The binder covers a patch of the XerD-like tyrosine recombinase from Streptococcus that is made mostly of loops, with helices alongside. The patch offers exposed backbone for hydrogen bonding and a mix of hydrophobic, polar and charged side chains. The binder is a 126-residue nanobody, numbered sequentially along its chain, with three binding loops called CDR1, CDR2 and CDR3.

Target sequence: MITYIEAFIASKTLSLNSQKAYQYDLQQFSQVVGERISQDKLSLYQNSLSAISPSAKKRKISTVNQFLYYLYQENHLSYYFRITDRTKIPTANKQDLALIDRDCFYQDTPLAAGQLIALLMLELGLTPSDLACIEVANLDLTFQVLRLQTAKGVRVLPLSHQLIPFLERQRNGKKRYLFEHQGQAFSRQWFFNQLKGFLESIGYKELTAQKLREQFILKEKSRGKSIMELSQFLGLKSPATLEKYYKS

Starting nanobody: EVQLLESGGGEVQPGGSLRLSCAASGFTVSDYNMSWYRQAPGKQREWVSTIYSSAPTFYAESVKGRFTISRDNAKNTLYLQMSSLRAEDTAVYYCAASSRGTLALRIRRGRGVDYWGQGTLVTVKP

Backbone model:
């Protein structure tokens, strides 16, 4: 365990004092869980923190959860273990989230921008921030690949055959961004307004960008994508927000 | 009752191939990290390969490119496909299961194994 703790701390950009605090916290953790991590041992560790302040407990749990994610991400651990904090994350019932019929999203419409926005969210799980970052030079419609560059890194996304005509219609080789206004990407509000107009036009006035992203997540899970694969595809810092979709 | 029963060992010429099987009962192979270890005469047991419960596969440097670990969840069986066999591959091969919470470093050191098989002998003729 100590070798992994040292490697984890070295992978972080931390002050010397923060390194010492992480080292101490993770050594305490390793003393409780020993050589094998289990949910029972995580509960024992969490209970061992009952006598310390709420802020100290929250910090220690955060450090341990970062380490557990590191172990899983680096293939040092085969299962995603995580300590759940005191604040429960609302759990969506999977049976309440039915897959929608997607055929109406592809029908001919004068609302071309809103349609493409909806399709990109539905097929690729993109956010308005992701859409604002799409550059025309990074679309390869022949090889059906989008190279998405954001502040959180580069993601290489496959494009379905069905998306290609809609991307061809929107693409303008004279522009930097796929969705561009006067040399700049459109605002988040513009994306929301275009999406809303399109969704209302096809009878889905209650759908939102979040619901479309959930539809993507549910579809990819049904195709057998792991929580880790999907987290990387979506550019998430951790799989925590996906846990509700992967719990039975 | 947990059992791991290896089979498929035998004699083979250098450059030949064998497929080892490990039938598991009493637990589900896909819930565990499943490993192969081997022990040559007069030597310590060494790690050969692991398939994680989550599906990633890992190999010792000495067997990379020649051995393939796999599992069949419907048959609850672990496999080791061995090809391009060499004299130094002669050993008793052991199937093993470790819990999901066992760290990779412990698996590679042959520690934290919950269940061991009885072993099957592979002999590569000189």

Every structure and every rise or fall in binding here is a computed prediction, unconfirmed by measurement. Each round mutates the best design so far.

## Round 1: F58N

Q: Is F58N expected to improve, impair or maintain binding?

A: It is predicted to impair binding severely. Phe58 in CDR2 rests against the target's Asn75, and with asparagine in its place the nanobody has no reliable modelled pose. A small polar side chain probably cannot replace the broad face of the ring, so Phe58 stays.

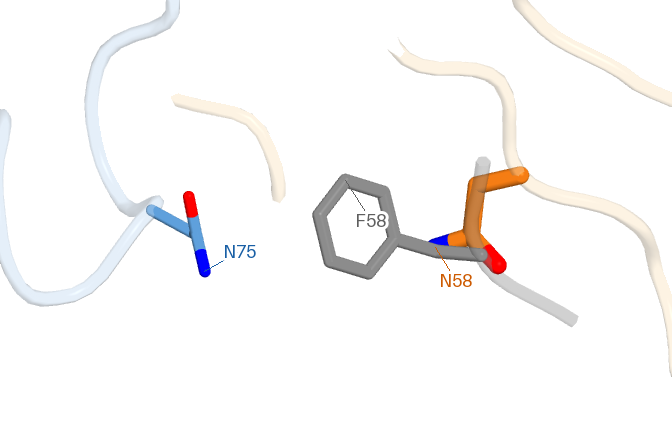
F58N beside the target's Asn75, with the old side chain in gray, the new one in orange and target residues in blue. Each close-up shows one of several predicted models, with close polar atoms joined by dashes; the text goes by what most predictions agree on, which may be fewer bonds.

## Round 2: R100I and A104Q

Q: What would you expect R100I with A104Q to do to binding strength?

A: Probably strengthen it. In CDR3, Ile100 keeps arginine's backbone hydrogen bond to the target's Ser78 and its contact with Tyr79, and also reaches Phe81. Gln104 holds the target's His76 as alanine does, through packing and a backbone hydrogen bond. Hydrophobic contact with the aromatic rings may explain the gain, though neither mutation is tested alone. Both carry forward.

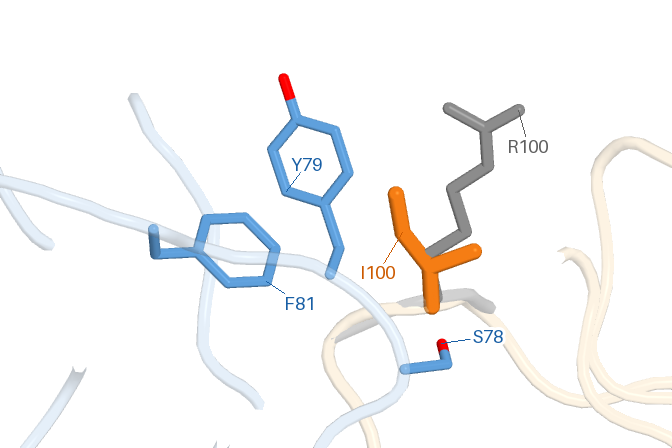
R100I with the target's Ser78, Tyr79 and Phe81.

## Round 3: G101L

Q: Should I expect G101L to boost binding?

A: No, expect a steep decline. Gly101 pairs backbone to backbone with the target's Ile37, whereas the leucine variant finds no convincing placement. Such a close approach probably leaves little room for a side chain, and glycine stays.

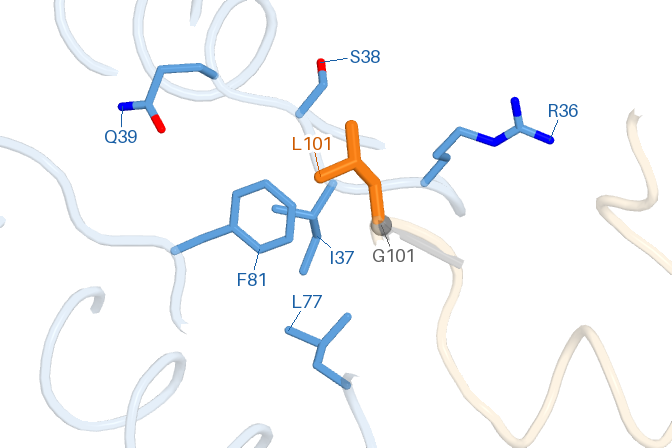
G101L overlaid on the earlier pose, near the target's Arg36, Ile37, Ser38 and Phe81.

## Round 4: T28Y and I100H

Q: What do T28Y and I100H do to the interaction?

A: They are predicted to loosen it, and both are dropped. Position 28 in CDR1 makes no lasting target contact either way. His100 keeps isoleucine's partners, while the nanobody's Ser99 loses contact with the target's Arg36. The more polar histidine may suit the aromatic patch less well, but its effect cannot be separated from that of T28Y.

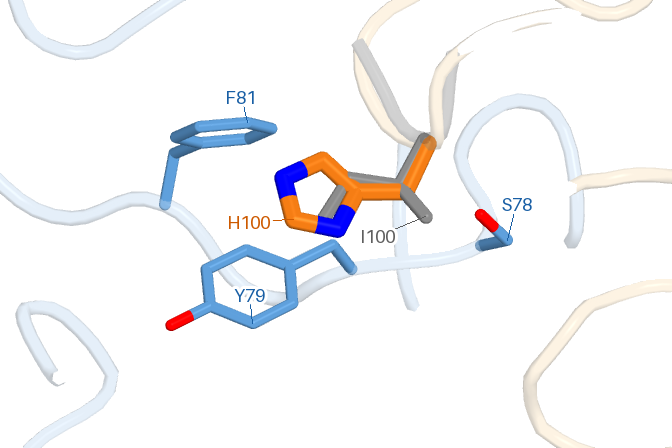
I100H with the target's Ser78, Tyr79 and Phe81.

## Round 5: N33R and Q104N

Q: Would you estimate that N33R with Q104N improves, impairs or maintains binding?

A: It is expected to impair binding badly. Beforehand, Asn33 hydrogen-bonds to the target's Ser78 and Gln104 lies against the target's His76. Afterward, no dependable complex emerges. A long arginine may not fit where asparagine makes a short polar link, though either mutation could be responsible. Neither is kept.

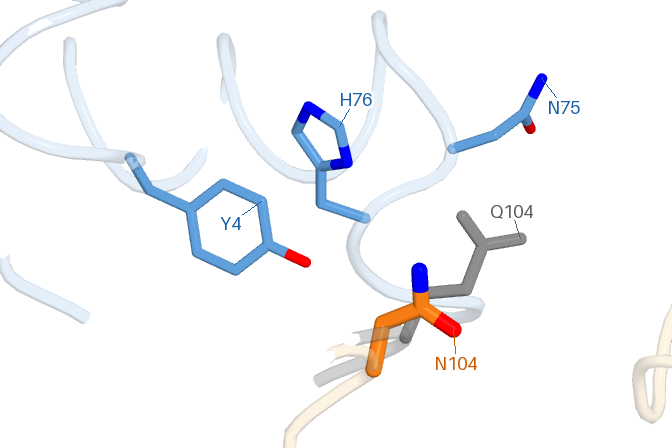
Q104N overlaid on the earlier pose, near the target's Tyr4, Asn75 and His76.

## Round 6: L103P and L105A

Q: What, if anything, would you expect L103P with L105A to do to binding?

A: Probably weaken it greatly. Leu103 nestles among the target's Tyr4, Leu71 and Leu77, while Leu105 touches that same tyrosine and hydrogen-bonds to it through its backbone. The variant cannot be placed with confidence, plausibly because it sheds hydrophobic surface and proline constrains the loop. Both leucines stay.

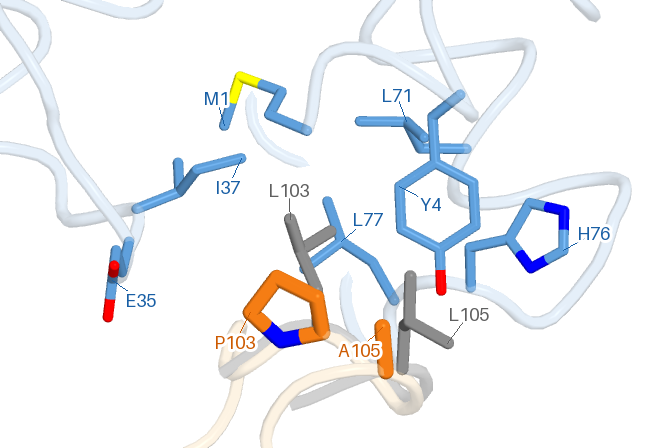
L103P and L105A overlaid on the earlier pose, near the target's Met1, Tyr4, Leu71 and Leu77.

## Round 7: G101E and D114Y

Q: Should I expect a boost from G101E with D114Y?

A: No, expect a large decline. Tyrosine cannot make Asp114's salt bridge to the target's Arg36, and glutamate adds bulk where Gly101 meets the target's Ile37. Either could explain why no trustworthy pose remains, and the pair is set aside.

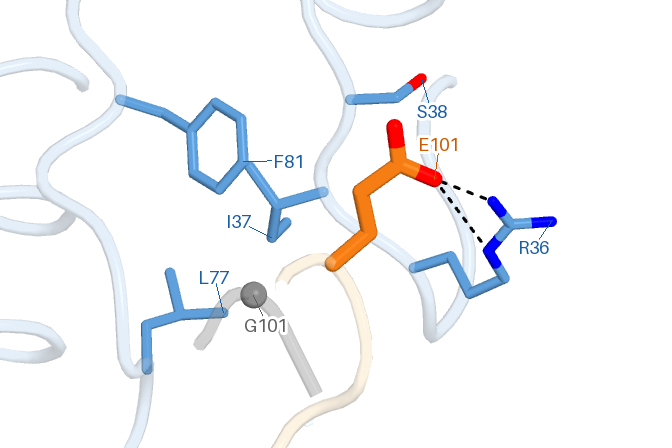
G101E among the target's Arg36, Ile37, Ser38, Leu77 and Phe81.

## Round 8: R106E

Q: What does R106E do to the interaction with the target?

A: It is predicted to tighten it. Arg106 forms a salt bridge with the target's Glu35, while Glu106 still touches that residue but puts two negative charges close together. The nanobody's Leu103 gains contact with Glu35, and its Ser99 loses a hydrogen bond to the target's Arg36. Trading attraction for repulsion would normally hurt, so these contacts do not readily explain the gain. R106E carries forward.

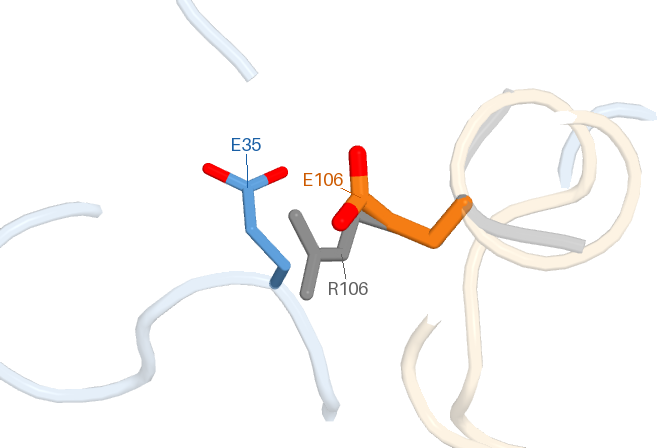
R106E beside the target's Glu35.

## Round 9: G101E

Q: Would you expect G101E alone to improve, impair or maintain binding?

A: It is predicted to impair binding. Glu101 keeps the backbone bond to the target's Ile37, packs against Ile37 and Ser38, and adds a salt bridge to Arg36. However, the nanobody's Ile100 loses its bond to the target's Ser78, and Leu103 parts from the target's Leu71. The added side chain seems to displace its neighbours, so glycine stays. The milder loss than in round 7 hints that D114Y does harm there, although position 106 also differs.

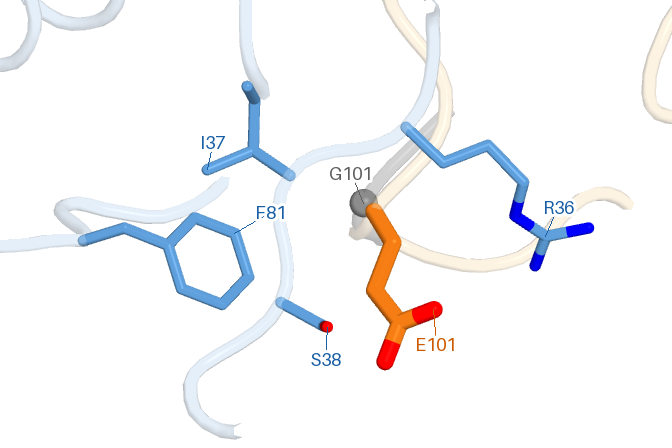
G101E with the target's Arg36, Ile37, Ser38 and Phe81.

## Round 10: S99T

Q: What would you expect S99T to do to binding strength?

A: Probably nothing. Ser99 leans on the target's Arg36, and Thr99 hydrogen-bonds to it. In the nanobody's backbone, Leu103 gains a bond to the target's Glu35 while Gly112 loses one to Arg36. These changes may cancel out, and serine is retained.

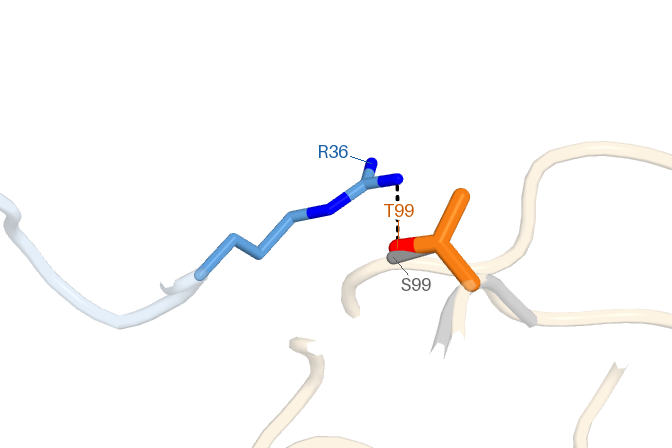
S99T beside the target's Arg36.

## Round 11: G101E and T102Y

Q: Should I expect G101E with T102Y to boost binding?

A: No, expect a decline. Glu101 again adds packing and a salt bridge to the target's Arg36, and Tyr102 rests on that arginine, which threonine only grazes. Yet the nanobody's Ser54 and Ile100 lose hydrogen bonds to the target's Ser78, and Gly112 loses its bond to Arg36. The extra bulk appears to cost more than it brings, and neither mutation is kept.

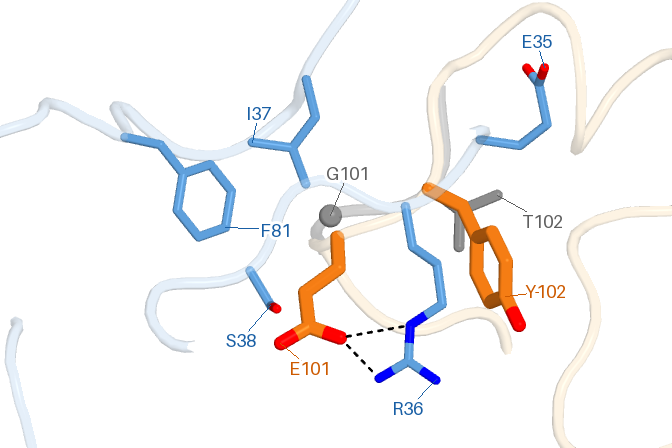
G101E and T102Y with the target's Glu35, Arg36, Ile37, Ser38 and Phe81.

## Round 12: I100P and Q104A

Q: What do I100P and Q104A do to the interaction?

A: Nothing notable; it is predicted to hold. Pro100 keeps the contacts with the target's Ser78 and Tyr79 but misses Phe81, and Ala104 engages the target's His76 as glutamine does. A new hydrogen bond from the nanobody's Ser53 to Ser78 may offset the lost packing. The best design so far is unchanged.

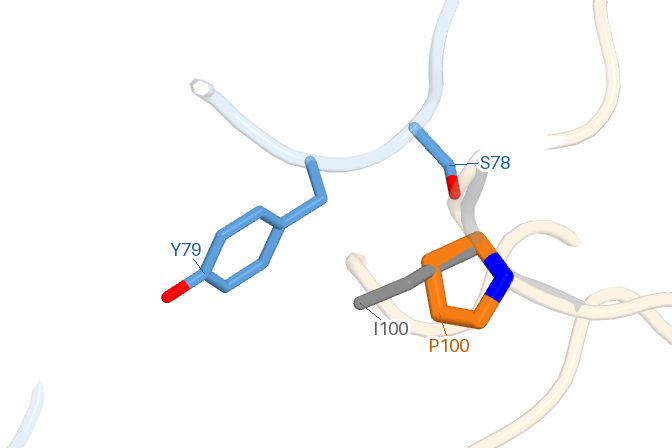
I100P with the target's Ser78 and Tyr79.

## Round 13: P56L and Q104A

Q: Is P56L with Q104A expected to improve, impair or maintain binding?

A: It is predicted to improve binding. Pro56 in CDR2 has no stable partner, while Leu56 just brushes the target's Asn75 and Gln232. Ala104 preserves the hold on the target's His76. Meanwhile, the nanobody's Tyr52 and Ser54 lose contacts with the target's Leu77 and Ser78, respectively. Replacing proline might let CDR2 settle differently, but the contacts give no clear explanation and neither mutation is isolated. Both carry forward.

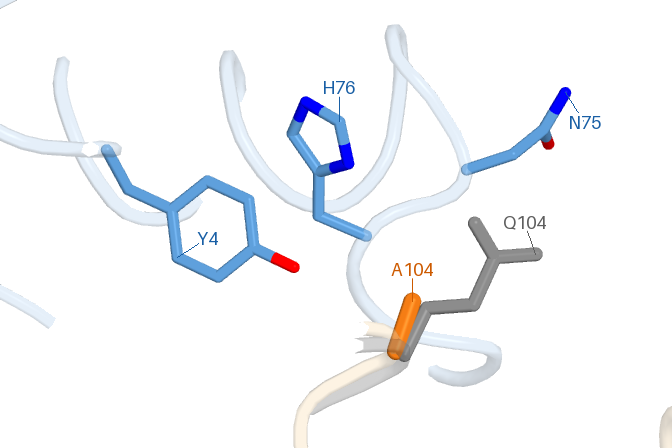
Q104A with the target's Tyr4, Asn75 and His76.

## Round 14: G101A

Q: What effect, if any, would you expect G101A to have on binding?

A: It probably weakens it. Ala101 keeps the backbone bond to the target's Ile37 and adds contact with Ser38, but Ile100 again loses its bond to the target's Ser78. Even a methyl group seems enough to shift the loop, so glycine stays.

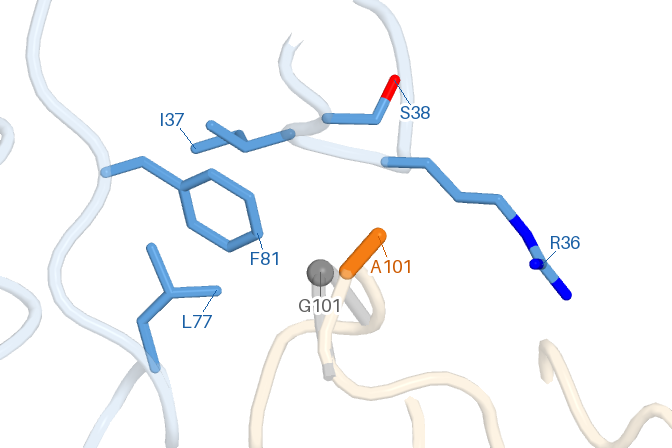
G101A among the target's Arg36, Ile37, Ser38, Leu77 and Phe81.

## What this target wants

The best design overall comes from round 13 and is predicted to bind far better than the start, although its modelled interface is only moderately certain. It carries P56L, R100I and R106E, with position 104 back at alanine.

Final nanobody: EVQLLESGGGEVQPGGSLRLSCAASGFTVSDYNMSWYRQAPGKQREWVSTIYSSALTFYAESVKGRFTISRDNAKNTLYLQMSSLRAEDTAVYYCAASSIGTLALEIRRGRGVDYWGQGTLVTVKP

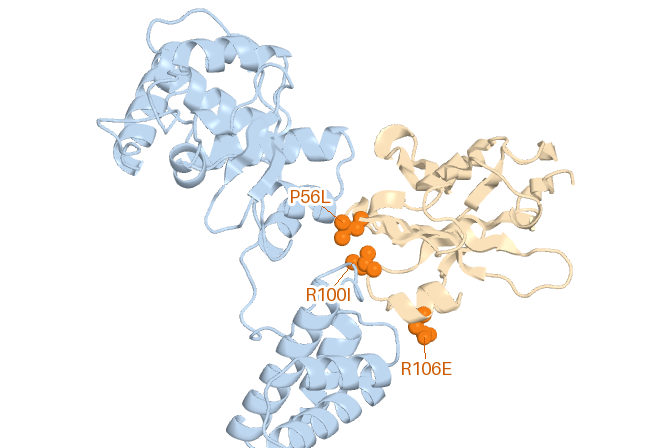
The whole final complex, with the target in pale blue, the nanobody in pale orange and the side chains from P56L, R100I and R106E as orange spheres.

The predictions favor a CDR3 that lies close to the target and hydrogen-bonds through its backbone to the target's Tyr4, Ile37, His76 and Ser78. Glycine at binder position 101 beats every replacement tried. Paired mutations suggest, less firmly, isoleucine at 100 for the target's Tyr79 and Phe81, leucines at 103 and 105 around its Tyr4, and aspartate at 114 for its Arg36. Binder position 104 accepts alanine or glutamine, and 106 prefers glutamate to arginine for unclear reasons.

Outside CDR3, the predictions favor the aromatic Phe58 against the target's Asn75 and, more tentatively, leucine at 56 and the small polar Asn33 beside the target's Ser78. They argue against trimming the hydrophobic contacts, and against adding side chains that win new contacts at the expense of the loop's backbone hydrogen bonds.